# Side-chain changes in a minibinder against DinB from Aliiruegeria haliotis

The site on this target, the putative damage-inducible protein DinB, posed a mixed chemical problem. Its aromatic and aliphatic side chains lay among hydroxyls and exposed loop backbone, so a binder had to cover greasy surface while compensating any polar groups it took out of water. The starting design was a helical minibinder of 72 residues.

Target sequence: MVSVEFVREMARYNEWQNTALGAAAAALDSDALTRDRGAFFGSILATLNHLLWADRLWMSRLAGWEAPAGSMTENLSLCPTLACWAGDRARADGRIRLWAQRLRPANLRGDLVWYSGLQGKDIVKPIATCVTHMFNHQTHHRGQVHAMLTAAGAETAATDLVFMPEE

Starting binder sequence: GKSDEELIEELKNAKNPNELKRAFRKALQRVIRKKQAGEDASELEKVVDEYYELIMDVLFSDNSEFFASKQQ

Backbone model:
Amino acid sequence: MVSVEFVREMARYNEWQNTALGAAAAALDSDALTRDRGAFFGSILATLNHLLWADRLWMSRLAGWEAPAGSMTENLSLCPTLACWAGDRARADGRIRLWAQRLRPANLRGDLVWYSGLQGKDIVKPIATCVTHMFNHQTHHRGQVHAMLTAAGAETAATDLVFMPEE
Amino acid sequence: GKSDEELIEELKNAKNPNELKRAFRKALQRVIRKKQAGEDASELEKVVDEYYELIMDVLFSDNSEFFASKQQ
Repeated sequence: MVSVEFVREMARYNEWQNTALGAAAAALDSDALTRDRGAFFGSILATLNHLLWADRLWMSRLAGWEAPAGSMTENLSLCPTLACWAGDRARADGRIRLWAQRLRPANLRGDLVWYSGLQGKDIVKPIATCVTHMFNHQTHHRGQVHAMLTAAGAETAATDLVFMPEE
Repeated sequence: GKSDEELIEELKNAKNPNELKRAFRKALQRVIRKKQAGEDASELEKVVDEYYELIMDVLFSDNSEFFASKQQ
């Protein structure tokens, strides 16, 4: 079980970290951002694009956002530039924060349901698990981006949640 | 190295979650490399996208029946 306060804190942390990664990535040119580095999704920009696409997918299930167009692999090039990504990421983070601010404890109880085309049936999972997964997935792949950024010589900001500025 | 068809067969023949994830990683890396090189990856891409959905669903569902059919 997760609290609404936890979800609000994680939404704020997510925004803080995405802003910081965008700032660090801005020191790199297009070739450095798109170079295949052998990461799970290949490059810095592809990994950032995957995270944005995945959040839109989860938010379509959790909050009724329009489902993202295209497949996972097509969306590795979702935003062709870092600037495109930064703008779209900021809008998504703001919407996720508004969703988190409106949550009531009852919204986190019960199950999330979505259709799986491959299995031909509905998937039923606890809402709390799906919310936790969305934030955990973000942190996981941001770790991959952070590793690529530091290997490329970019300066990165603090990642520890305990150092997140208070509002 | 392995052909795209061999990578697709590895995905289809995976007998457990670890084999599935390893086969998926290889196929995804091939798609990424081909797209970077401007090569046609459309058949492999379609399979990778289908199996991405399966892997996500497997993480959140009872997968015992799915993998049981692969043991034969």

No experiment stands behind these structures or binding outcomes; all are computed predictions. Each mutant was made from, and compared with, the best design up to that point, called the parent sequence. All changes were in the binder.

Mutant 1. With L to A at position 28, Q to S at position 29 and Y to E at position 52, the binder's predicted hold on the target was far weaker. In the parent sequence, binder L28 rested on target F40 and F41, and binder Q29 hydrogen-bonded to the backbone of target A39 and F40. Binder Y52 lay against target H50, W53 and M72. The mutant could not be placed reliably on the target. Shortening two side chains and putting a charge in place of a ring probably undermined both contact helices, though no one change could be blamed.

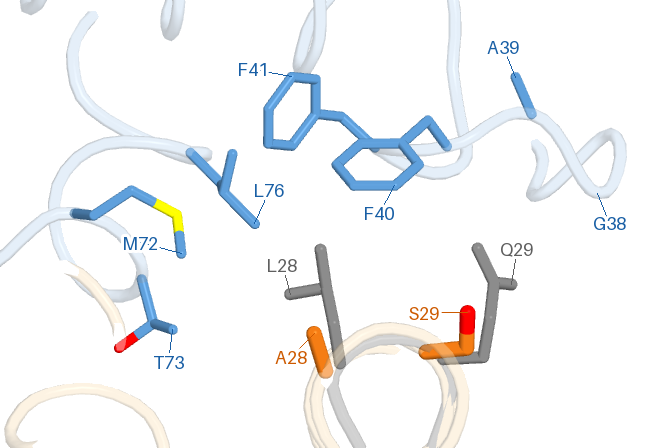
L to A at position 28 and Q to S at position 29, laid onto the parent's pose near target A39, F40 and F41, with old side chains gray, new ones orange and target residues blue. Throughout, dashed lines are the polar contacts of just the one model drawn; the text goes by what most predictions agree on, which may be fewer bonds.

Mutant 2. Following R to P at position 25, K to E at position 35 and D to T at position 57, predicted affinity decreased relative to the parent sequence. Binder P25 still met target F40, and position 35 still only grazed target T73. Binder T57 stayed against target I123 but hydrogen-bonded to target Q119, where the aspartate had bonded to S116. Elsewhere, binder E45 left target T73, while binder E65 gained a salt bridge to target K121 and binder F66 reached target L118. Proline strain in the second helix or the exchanged hydrogen bond may have caused the decline.

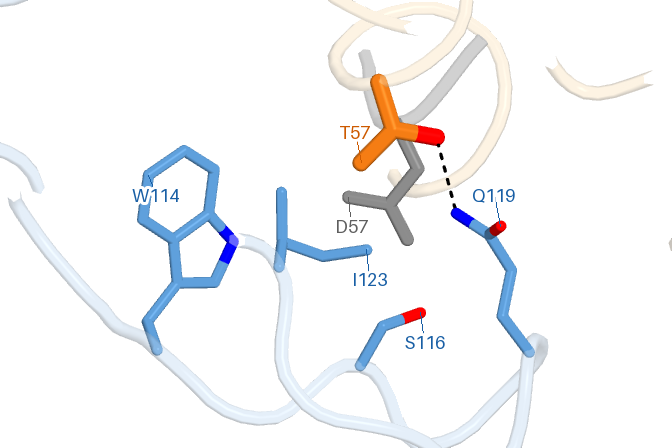
D to T at position 57, with target W114, S116, Q119 and I123.

Mutant 3. The mutant with R to S at position 25, I to M at position 32 and Y to H at position 52 honestly looked like a large step backward in the predictions. No dependable bound arrangement emerged. In the parent sequence, binder R25 had leaned on target F40, and binder I32 had fitted against target F41, G42 and L76. Flexible methionine may have suited that patch less than branched isoleucine, and histidine offered less nonpolar surface than tyrosine to target W53 and M72. Both severe losses so far had replaced binder Y52, although never alone.

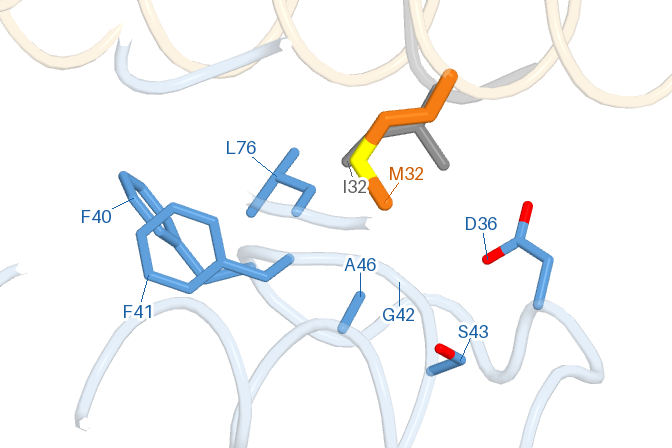
I to M at position 32, with target F40, F41, G42 and L76.

Mutant 4. Changing K to H at position 35, E to V at position 45 and F to L at position 60 was predicted to leave the binder about as potent as the parent sequence. Binder H35 made no lasting contact, and V45 gave up the glutamate's hydrogen bond to target T73. Binder F60 had touched target W58, K125 and H133, whereas the smaller leucine kept only H133, and binder D57 also lost its contacts. New polar links, including a salt bridge from binder E53 to target R61, may have compensated. The changes were not kept.

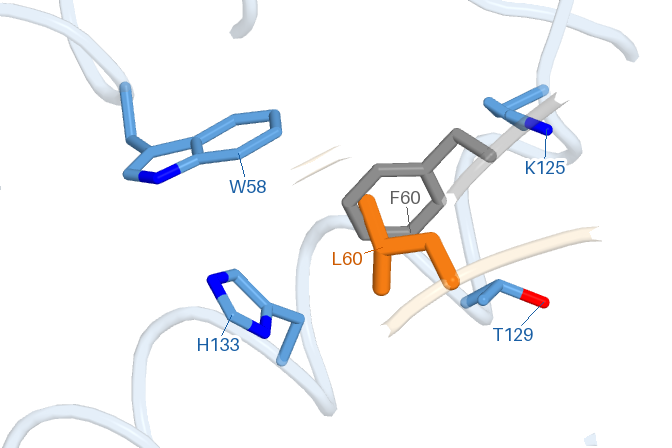
F to L at position 60, with target W58, K125, T129 and H133.

Mutant 5. With V to N at position 31, the modelled grip on the target was no tighter or looser than before. Both residues only brushed target T73, which suggested that this position was peripheral enough to accept a polar amide. Binder Q29 lost its hydrogen bond to the backbone of target F40 at no evident cost. The starting design remained the parent sequence.

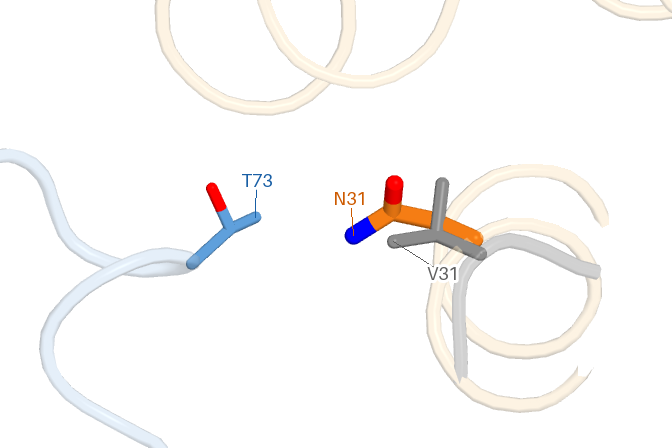
V to N at position 31, beside target T73.

Mutant 6. What E to A at position 45 produced was tighter predicted binding. The glutamate had lain against target T73 and hydrogen-bonded to it, while alanine hardly reached it. Binder V31 and K35 now settled against that threonine, and binder R25 eased away from target F40. A plausible reading was that the hydrogen bond had not repaid the cost of desolvating a flexible carboxylate, and that a small, helix-favoring residue let its neighbors close in. This mutant became the parent sequence.

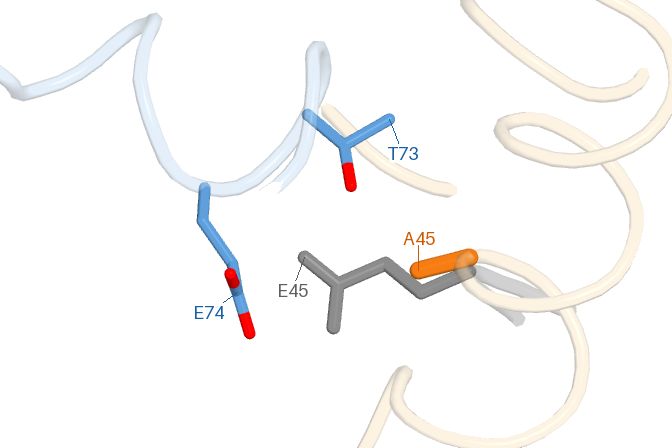
E to A at position 45, with target T73 and E74.

Mutant 7. With E to D at position 10, K to R at position 35 and E to N at position 50, the binder's computed hold was essentially unchanged. Binder R35 kept the lysine's contact with target T73 and added hydrogen bonds to its side chain and backbone. Binder D10 lay off the interface, and position 50 still skimmed target L118. Binder R25 returned to target F40, but binder V31 and L54 slipped off target T73 and Q119, respectively, perhaps cancelling the gains. The parent sequence stayed.

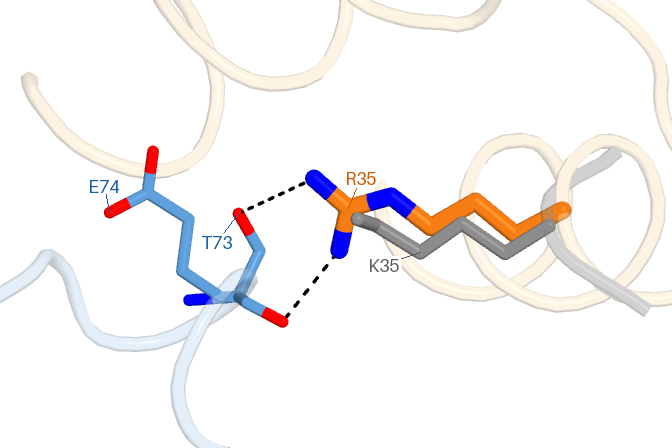
K to R at position 35, with target T73 and E74.

Mutant 8. Following E to A at position 9, K to L at position 15 and N to S at position 16, predicted affinity was maintained. These positions, in the binder's first helix and the following loop, had no persistent target contact before or after, which probably explained their tolerance. Binder R25 regained target F40 while binder K35 lost target T73. Nothing was carried forward.

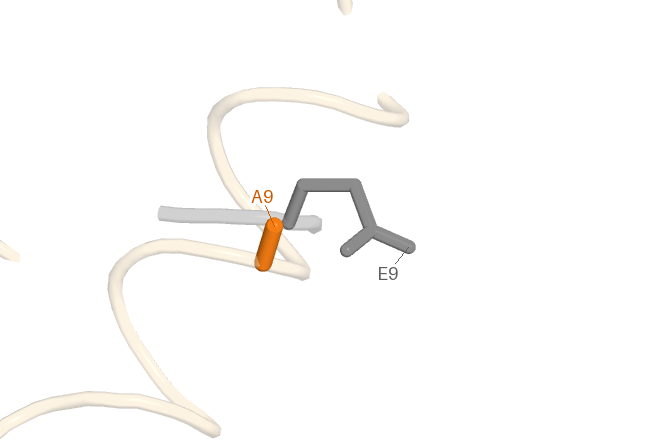
E to A at position 9, with no target residue near enough to draw.

Mutant 9. The mutant with R to A at position 25, A to Q at position 45 and F to L at position 60 looked like a step backward in predicted binding. Position 25 touched target F40 only lightly either way. Binder Q45 restored a hydrogen bond to target T73, but binder V31, K35 and V48 all lost their packing there. Binder L60 kept target K125 and exchanged target T129 and H133 for W58 and W114. The result fitted the idea that a long polar residue at position 45 crowded its neighbors, though the other changes could have contributed.

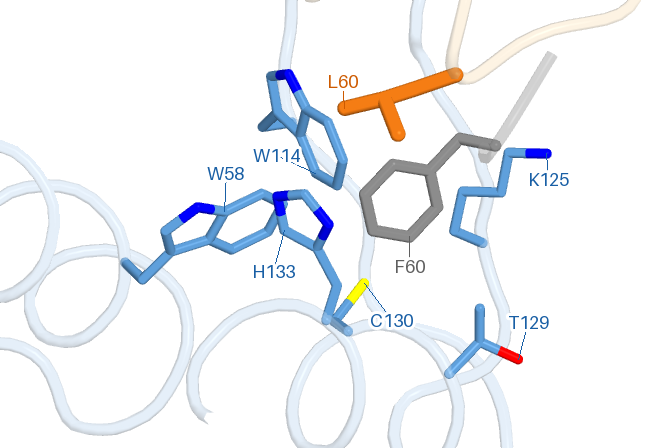
F to L at position 60, with target W58, W114, K125, T129 and H133.

Mutant 10. Changing K to R at position 35, S to K at position 42 and E to N at position 50 left the binder, by prediction, about equally potent. Binder R35 again hydrogen-bonded to target T73, and binder V31 again withdrew from it. Binder K42 found no stable partner, and N50 stayed at the fringe of target L118. As in mutant 7, extra hydrogen bonds brought no evident net benefit, and the parent sequence was retained.

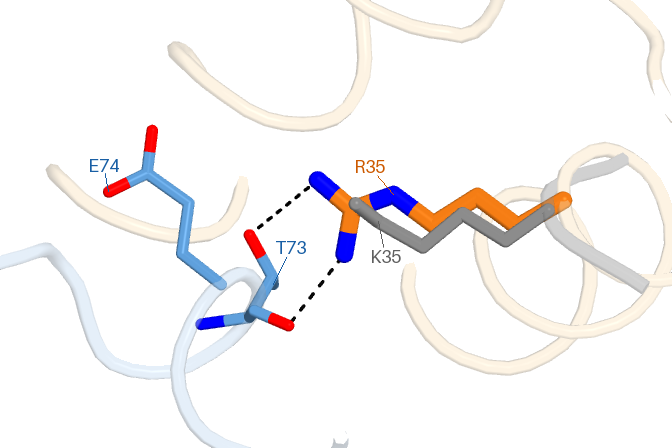
K to R at position 35, beside target T73 and E74.

Mutant 11. With I to A at position 32, Q to M at position 36 and E to K at position 50, the predicted grip was far looser than before. Binder A32 lost all the isoleucine's contacts with target F41, G42 and L76. Binder M36 touched target T34 but could not repeat the glutamine's hydrogen bond to its backbone. New contacts, including binder K50 against target L118 and a salt bridge from binder R33 to target D36, did not make up the difference. The uncovered hydrophobic patch seemed the likeliest cause, possibly compounded by the missing backbone bond.

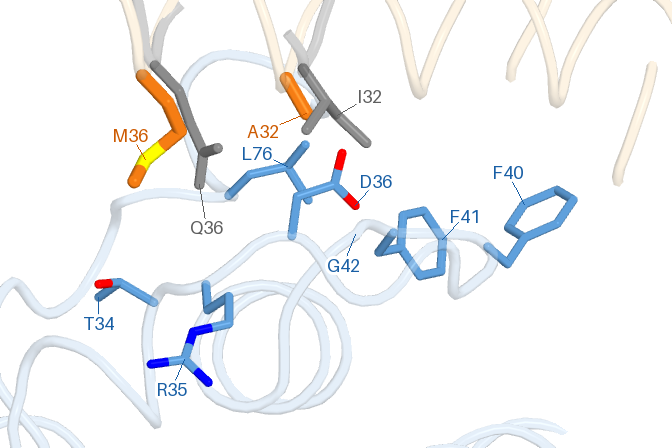
I to A at position 32 and Q to M at position 36, with target T34, D36, F41, G42 and L76.

Mutant 12. What E to D at position 10, K to F at position 21 and K to R at position 35 produced together was tighter modelled binding. Binder R35 made its familiar bonds to target T73 as binder V31 withdrew, while binder R25 and Q36 gained packing against target F40 and D36, respectively. Neither D10 nor F21 of the binder held a lasting target contact. The changes at positions 10 and 35 had also appeared in the neutral mutant 7, which hinted at a role for F21, but the contacts did not explain the gain. All three changes entered the parent sequence.

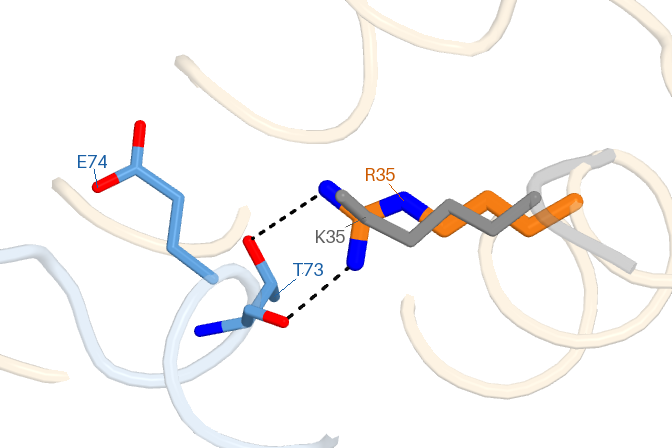
K to R at position 35, shown with target T73 and E74.

Mutant 13. With N to D at position 63, the binder's predicted hold on the target was unchanged. Neither residue, in the binder's fourth helix, engaged the target consistently, and no other contacts shifted. The added charge presumably stayed in water, and the change was not adopted.

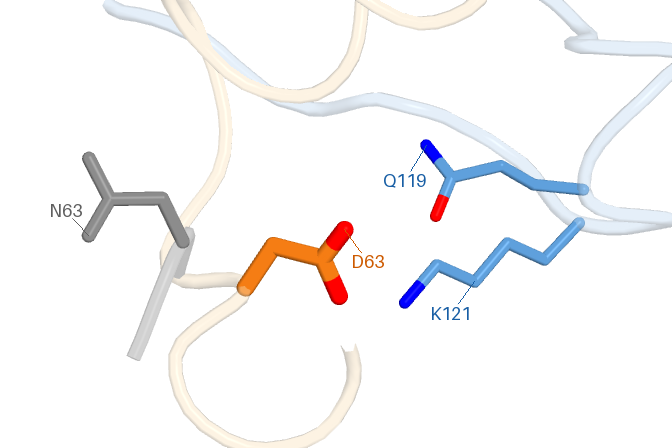
N to D at position 63, with target Q119 and K121.

Mutant 14. Following R to K at position 25, N to D at position 63 and A to E at position 68, computed affinity stayed level with the parent sequence. Binder K25 lay against target F40 as arginine had, probably because either residue can offer a run of methylenes to an aromatic ring. The two new acids remained off the interface. The parent sequence was kept.

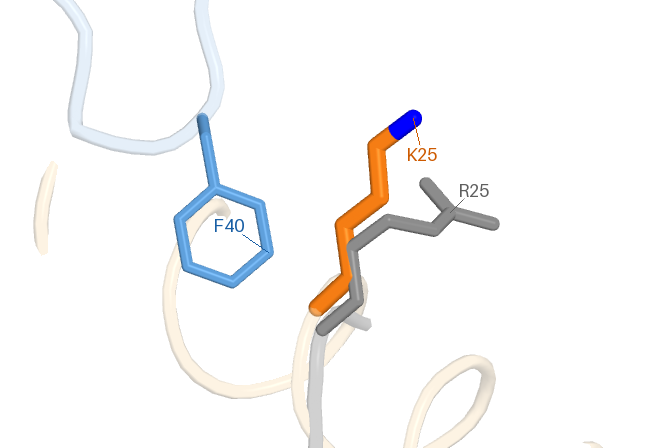
R to K at position 25, beside target F40.

Mutant 15. Honestly, the mutant with E to N at position 50 looked like a wash in the predictions. Both side chains merely skirted target L118, and a new contact between binder F21 and target F40 made no clear difference. Its neutrality here made this change less likely to have masked a benefit from binder R35 in mutants 7 and 10. It was set aside.

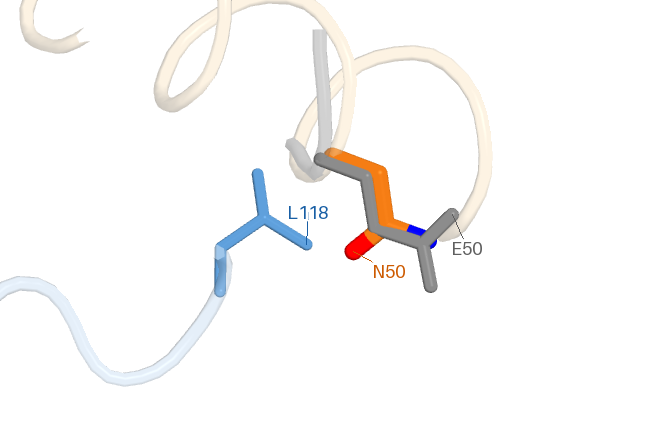
E to N at position 50, beside target L118.

Mutant 16. Changing I to L at position 32, D to M at position 49 and M to Q at position 56 was predicted to render the binder far less potent, and no trustworthy complex was obtained. In the parent sequence, binder D49 hydrogen-bonded to the hydroxyls of target S71 and T73 and to the backbone of target M72 and T73. Methionine could not reproduce that network, making its loss a likely cause. Leucine also altered the shape presented to target F41 and L76, and glutamine added polarity near target W58 and H133, so the blame could not be apportioned.

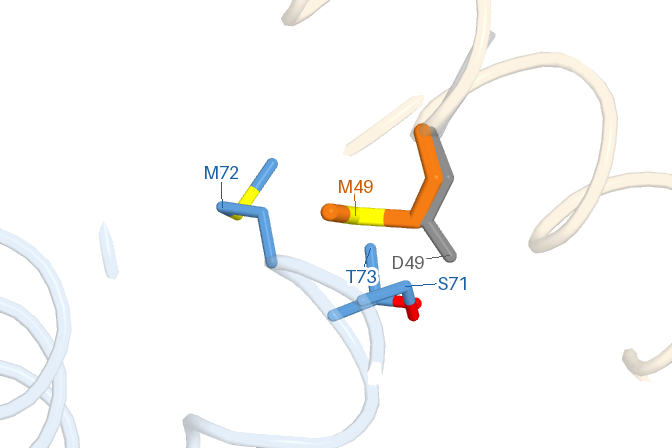
D to M at position 49, laid onto the parent's pose beside target S71, M72 and T73.

Mutant 17. With A to E at position 68, the expected grip was neither tighter nor looser than before. This position near the binder's C terminus made no sustained target contact with either residue, so the glutamate probably stayed solvated. The change was not kept.

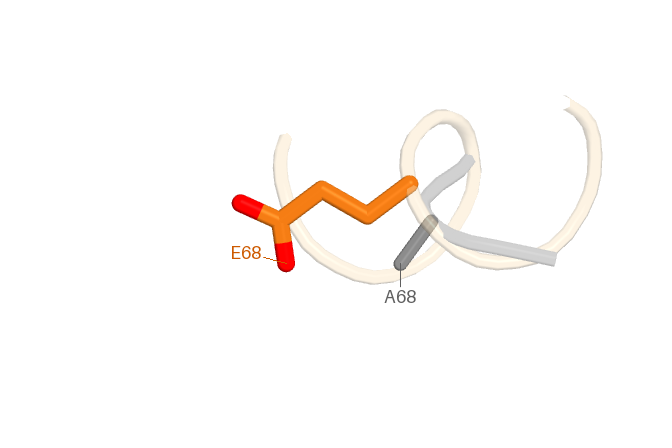
A to E at position 68, with no target residue close enough to show.

The best design overall was mutant 12, which carried E to D at position 10, K to F at position 21, K to R at position 35 and E to A at position 45. It was predicted to bind far better than the starting design, and its interface was modelled with confidence.

Final binder sequence: GKSDEELIEDLKNAKNPNELFRAFRKALQRVIRKRQAGEDASELAKVVDEYYELIMDVLFSDNSEFFASKQQ

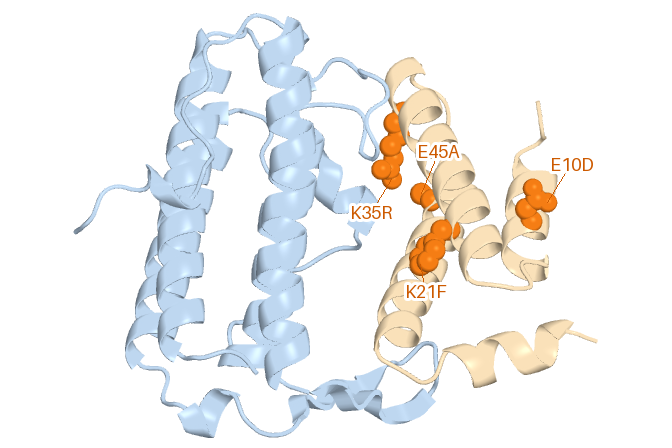
The whole final complex, with the target pale blue, the binder pale orange and the side chains that differ from the start as orange spheres.

The predictions favored a binder that covered the target's hydrophobic patches from two helices. On the second helix, binder F24, L28 and I32 supplied nonpolar bulk across target F40, F41 and L76, helped by arginine or lysine at position 25, while binder Q29 and Q36 offered amides to the target backbone. On the third, binder Y52 set a ring against target W53 and M72, and binder F60 met target W58, K125 and H133. Leucine at position 60 appeared in one neutral and one poorer mutant.

Among polar contacts, the predictions favored keeping short carboxylates at binder position 49, facing target S71 to T73, and position 57, facing target W114 and S116. Beside target T73 they preferred alanine to glutamate at binder position 45, the only gain traced to a single change, and accommodated arginine at position 35. They argued against proline at position 25 and against replacing binder L28, I32, D49 or Y52, although each warning came from combined changes. Most changes away from the interface were neutral, and an added hydrogen bond did not by itself signal tighter predicted binding, particularly where neighboring packing was lost.